Interviewer: The target is Intraflagellar transport 80: MRLKISLLKEPKHQELVSCVGWTNAEELYSCSDDHQIVRWNLLTSETSQIVKLSDDIYPIDLHWFPKSLGTRKQTQAESFVLTSSDGKFHLISKLGRVEKSVEAHCGAVLAGRWNYEGTALVTVGEDGQVKIWSKTGMLRSTLAQQGIPVYSVAWDPDSEKVLYTAGKQLIIKPLQPNAKVLQWKAHDGIILKVDWNSVNDLILSAGEDCKYKVWDSYGRLLYNSQPHEHPITSVAWAPDGELFAVGSFHTLRLCDKTGVS

The starting binder is a nanobody, numbered sequentially along its chain: QVQLQESGGGLVQPGGSLRLSCAASGFIFRLSALNWVRQAPGEGREWVSSIGISSEKTYYADSVKGRFTIARDNVKNTLYLLMDSLKSDDTAVYYCARSYGFSPRDISNYLSWGQGTQVTVSS

Designer: Every structure and binding outcome here comes from prediction rather than measurement.

Interviewer: The first candidate carries F27K, in the binder's CDR1 loop. Does it attach to the target better than before?

Designer: No, it is predicted to attach less well. F27 only grazes target E208 and P231, yet with lysine there the binder cannot be placed reliably. The aromatic ring may help shape the loop, though that is an inference. The starting design remains the parent, the one we build on.

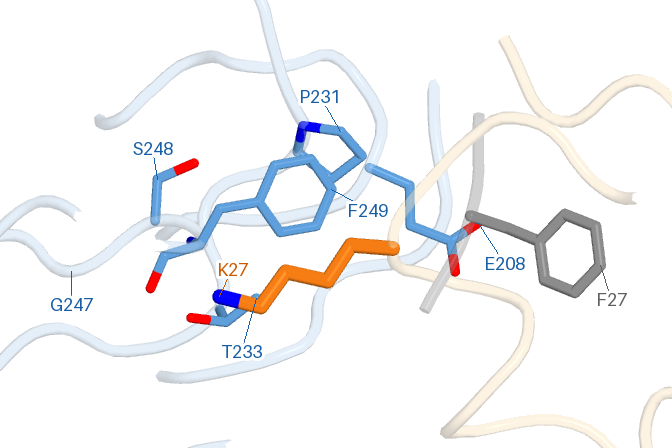
F27K laid onto the parent's pose, with the old side chain grey, the new one orange and target residues, including E208, P231 and F249, blue. Here and below, any dashes link polar atoms that lie close in one sampled model; the text counts only contacts that most of the models share.

Interviewer: Any binding penalty from K57Y, in CDR2?

Designer: None predicted, and no bonus either. The lysine brushes target G107, while tyrosine rests against C106 and G107 and hydrogen-bonds to the G107 backbone. Elsewhere, binder Y100 trades target P149 for I190, and binder F102 reaches target E126. The added contacts bring no evident benefit, so K57 stays.

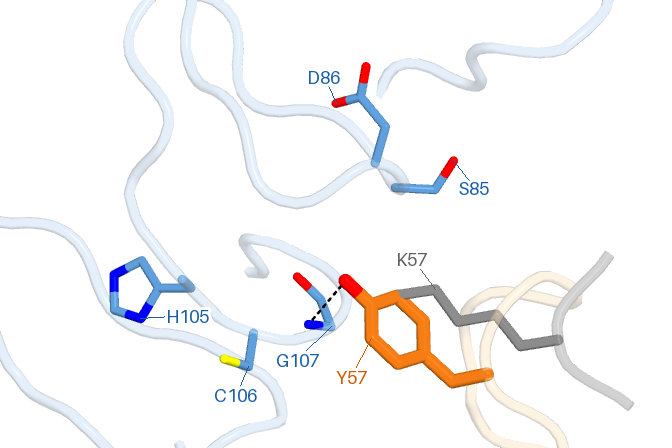
K57Y near target S85, C106 and G107.

Interviewer: Is binding lower or higher after Y100L, in CDR3?

Designer: Higher, by prediction. Tyrosine lies against target I148 and P149, and leucine against I148 and I190. A smaller aliphatic side chain may fit those two isoleucines better. Binder R30 also gains a salt bridge to target D33, and binder F102 meets target E126. This candidate becomes the parent.

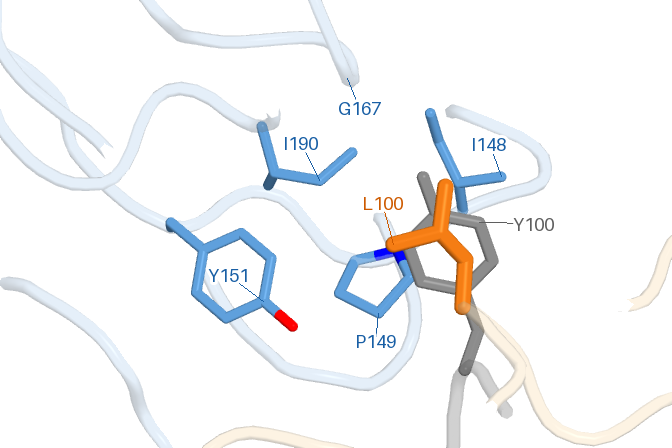
Y100L among target I148, P149, Y151 and I190.

Interviewer: Does G52K, in CDR2, favour or disfavour binding?

Designer: It does neither in the model. Glycine hardly reaches target E126, and lysine packs against it. However, the binder loses R30's salt bridge to target D33 and I28's contact with target P231, so gains and losses may cancel. The parent is unchanged.

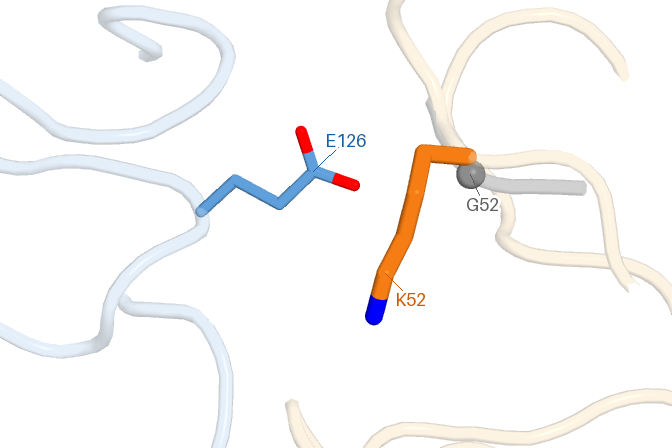
G52K beside target E126.

Interviewer: Could G26Y, in CDR1, give the binder a tighter hold?

Designer: No, the predicted hold stays similar. Glycine and tyrosine both just skim target P231, so the large ring finds no real packing partner. We keep G26.

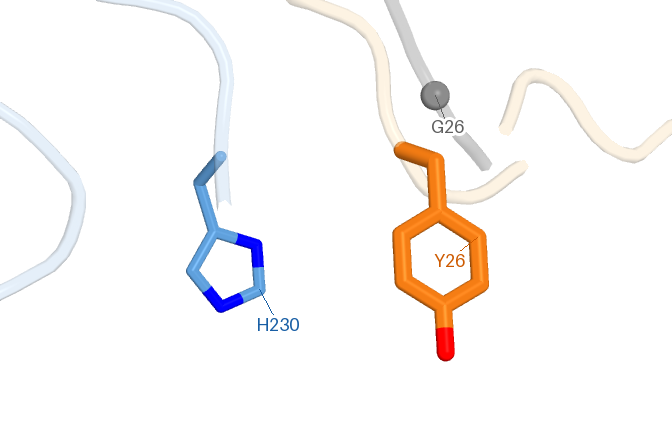
G26Y with target H230.

Interviewer: Does R30V, also in CDR1, strengthen or weaken the complex?

Designer: It is predicted to weaken it greatly. R30 packs against target D33 and forms a salt bridge with it; the valine candidate has no dependable pose. A short, uncharged side chain cannot replace that charge pairing, which probably explains the loss. R30 stays.

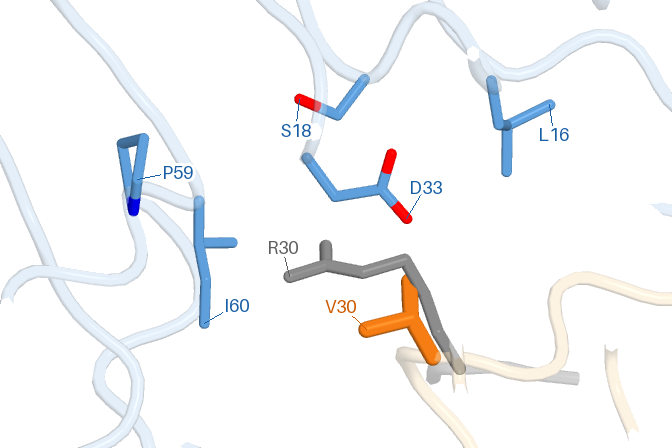
R30V near target S18, D33 and P59.

Interviewer: After I53W, in CDR2, does the binder attach better?

Designer: No, it is expected to attach far less well. I53 nestles against target A108, L110 and E126, and its backbone hydrogen-bonds to E126. With tryptophan, the binder's placement becomes uncertain. The double ring is probably too bulky for this spot, and the edit is dropped.

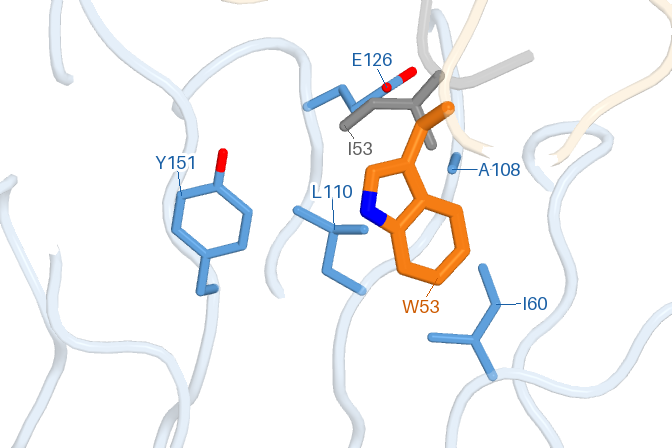
I53W among target A108, L110, E126 and Y151.

Interviewer: Any binding penalty from I28L, in CDR1?

Designer: None; it's a predicted bonus. Both residues pack against target L192 and T233 and make a backbone hydrogen bond to E208, while leucine gives up the contact with P231. Its different branching may suit the surface, but the contacts alone don't explain the gain. This is the new parent.

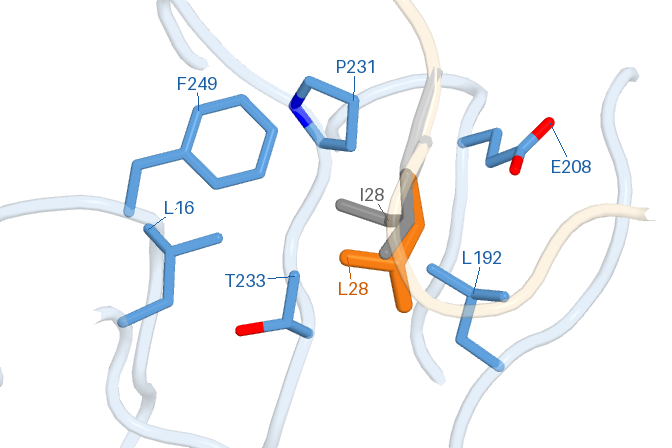
I28L among target L192, E208, P231 and T233.

Interviewer: Is binding lower or higher with R30I and L31I together in CDR1?

Designer: Much lower, as computed. In the parent, R30 touches target S18, pairs with D33 and hydrogen-bonds to the P59 backbone. Binder L31 lies against target I60 and Y151, with its backbone hydrogen-bonded to Y151. The candidate yields no trustworthy pose. Given R30V, losing arginine could be enough, so L31I cannot be judged separately. Neither edit is kept.

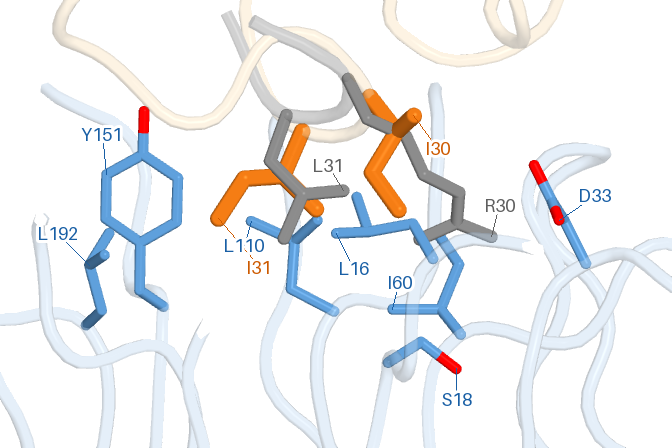
R30I and L31I near target S18, D33, I60 and Y151.

Interviewer: Comment on whether S32I, in CDR1, favours or disfavours binding.

Designer: It is predicted to do neither. Serine makes glancing contact with target Y151, and isoleucine adds only an equally faint one with I190. The extra hydrophobic surface seems to go largely unused, and S32 stays.

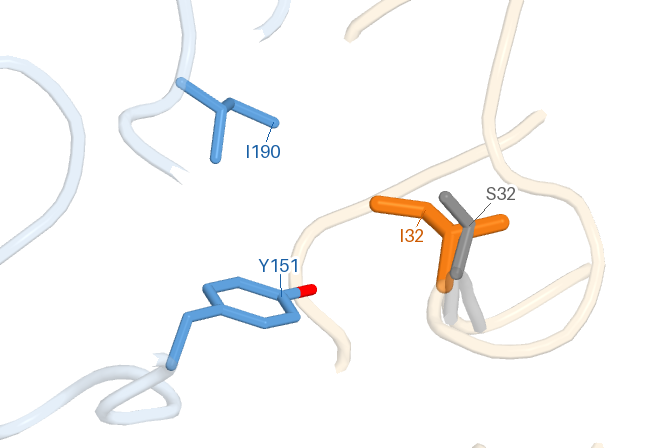
S32I beside target Y151 and I190.

Interviewer: Could L100V with G101F, both in CDR3, tighten the hold?

Designer: No, the modelled hold is looser. L100 spans target I148, P149, Y151 and I190, whereas the shorter valine keeps only the first two. Binder G101 lightly brushes target G147, I148 and P149, while phenylalanine leans on E126. Lost reach at 100 or lost glycine flexibility at 101 could be responsible. Both edits are dropped.

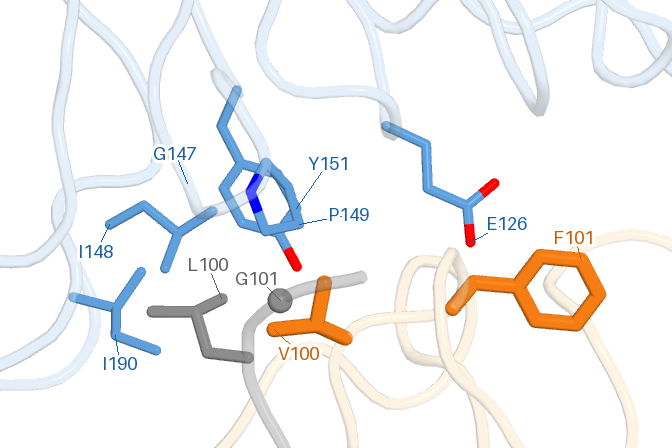
L100V and G101F with target E126, I148, P149, Y151 and I190.

Interviewer: Does G52K in CDR2, combined with L111D in CDR3, strengthen or weaken the complex?

Designer: It strengthens it greatly in the prediction. Lysine again packs against target E126, which glycine scarcely reaches, while binder position 111 has no consistent target contact before or after. Binder F102 gains target C106, but binder L31, I53 and L100 lose packing against target Y151, L110 and I148, respectively.

These contacts don't explain so large a gain. G52K alone was neutral on an earlier parent and L111D is never tried alone, so neither can take the credit. Both go into the new parent.

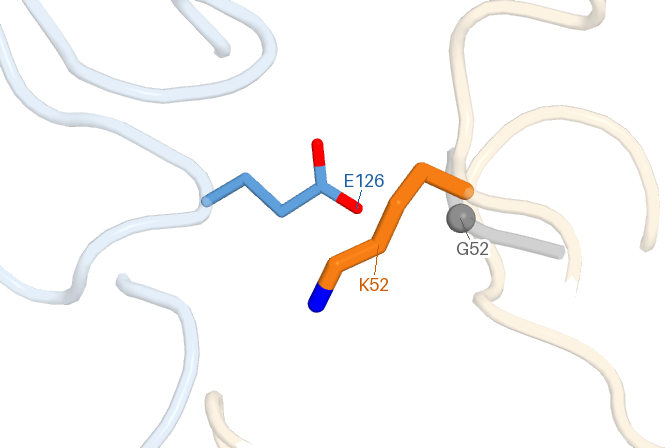
G52K beside target E126.

Interviewer: Does the binder attach better after A33K, in CDR1?

Designer: No, it is predicted to attach far less well. Alanine sits at the fringe of target E126, and lysine packs against it. Binder K52 and F102 both lose E126, and F102 also trades target C106 for G147. The new lysine seems to displace residues already using that glutamate. We keep A33.

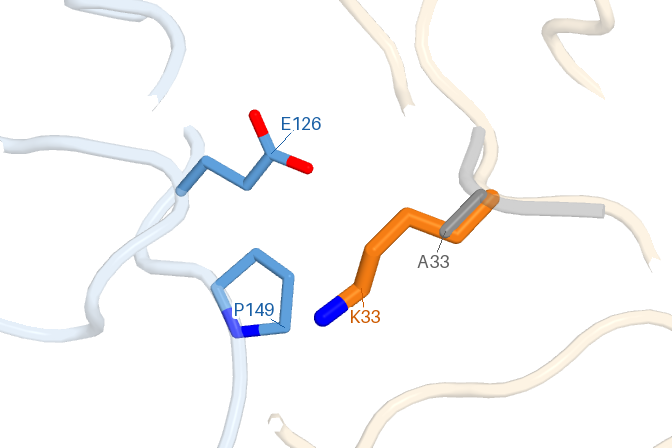
A33K near target E126 and P149.

Interviewer: Any binding penalty from I107M, in CDR3?

Designer: None is expected, nor any bonus. Neither isoleucine nor methionine keeps contact with the target, which fits a neutral swap of hydrophobic residues. The parent stands.

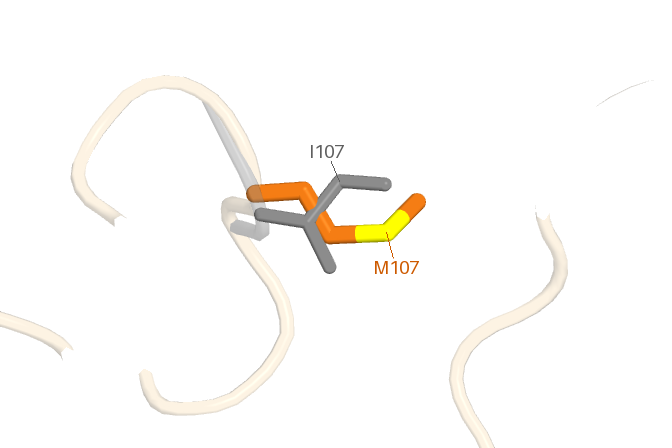
I107M, with no target residue close enough to be drawn.

Interviewer: Is binding lower or higher after S32R, in CDR1?

Designer: Far lower, by prediction. Serine only grazes target Y151, while arginine forms a salt bridge with target E208. Binder I53 regains target L110, and binder F102 loses target C106. A new salt bridge sounds useful, but E208 already pairs with binder R98. Since isoleucine was tolerated here, arginine's length or competing charge may be the trouble. S32 stays.

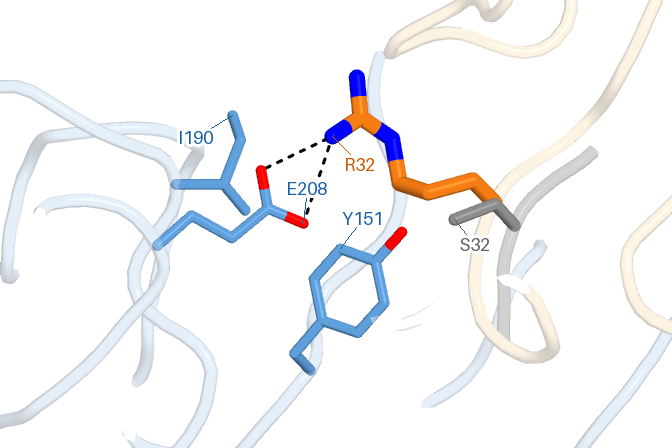
S32R near target Y151, I190 and E208.

Interviewer: Does G26A, in CDR1, favour or disfavour binding?

Designer: It strongly disfavours binding in the model. Both residues merely skim target P231, and binder I53 picks up target L110, so the contacts don't explain the drop. Tyrosine was tolerated here on an earlier parent, which argues against a simple need for glycine. The edit is dropped.

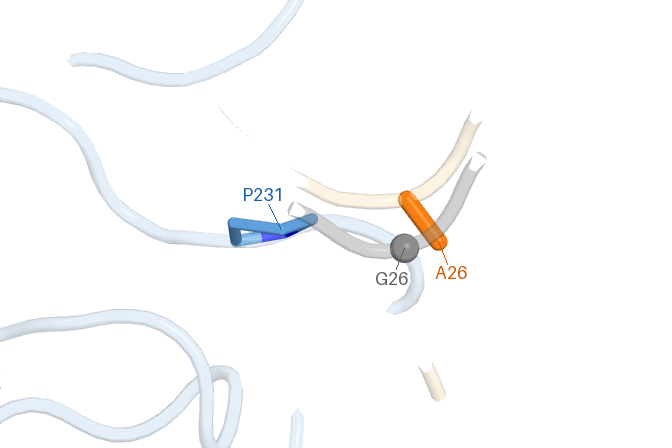
G26A beside target P231.

Interviewer: Which design comes out best overall?

Designer: The one carrying I28L, G52K, Y100L and L111D. It is predicted to bind far better than the start, with a confidently modelled interface. Its sequence is: QVQLQESGGGLVQPGGSLRLSCAASGFLFRLSALNWVRQAPGEGREWVSSIKISSEKTYYADSVKGRFTIARDNVKNTLYLLMDSLKSDDTAVYYCARSLGFSPRDISNYDSWGQGTQVTVSS

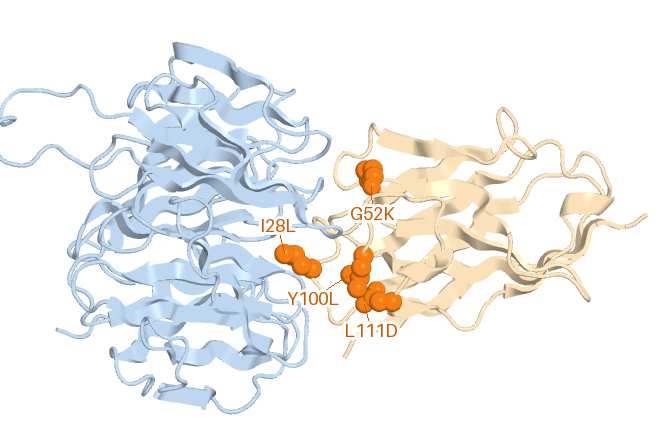
The whole final complex, with the target pale blue, the binder pale orange and the side chains from I28L, G52K, Y100L and L111D as orange spheres.

Interviewer: So what does this target want from a binder?

Designer: The predictions favour medium-sized aliphatic side chains on its hydrophobic patches: binder L28 on target L192 and T233, L31 on target I60, I53 on target A108, and L100 on target I190. They also favour arginines at binder 30 and 98, paired with target D33 and E208. Binder K52, I53 and the aromatic F102 gather around target E126, with K52 beneficial in the design that also gains D111. The small binder S54 rests on target S85, and the backbones of binder 31 and 53 hydrogen-bond to target Y151 and E126.

They argue against short hydrophobic replacements for binder R30, tryptophan at 53, and valine at 100 combined with phenylalanine at 101. Alanine at 26 also fares badly, for unclear reasons. Finally, a nearby acidic residue is not reason enough to add positive charge: at binder 27, 32 and 33, doing so lowers predicted binding.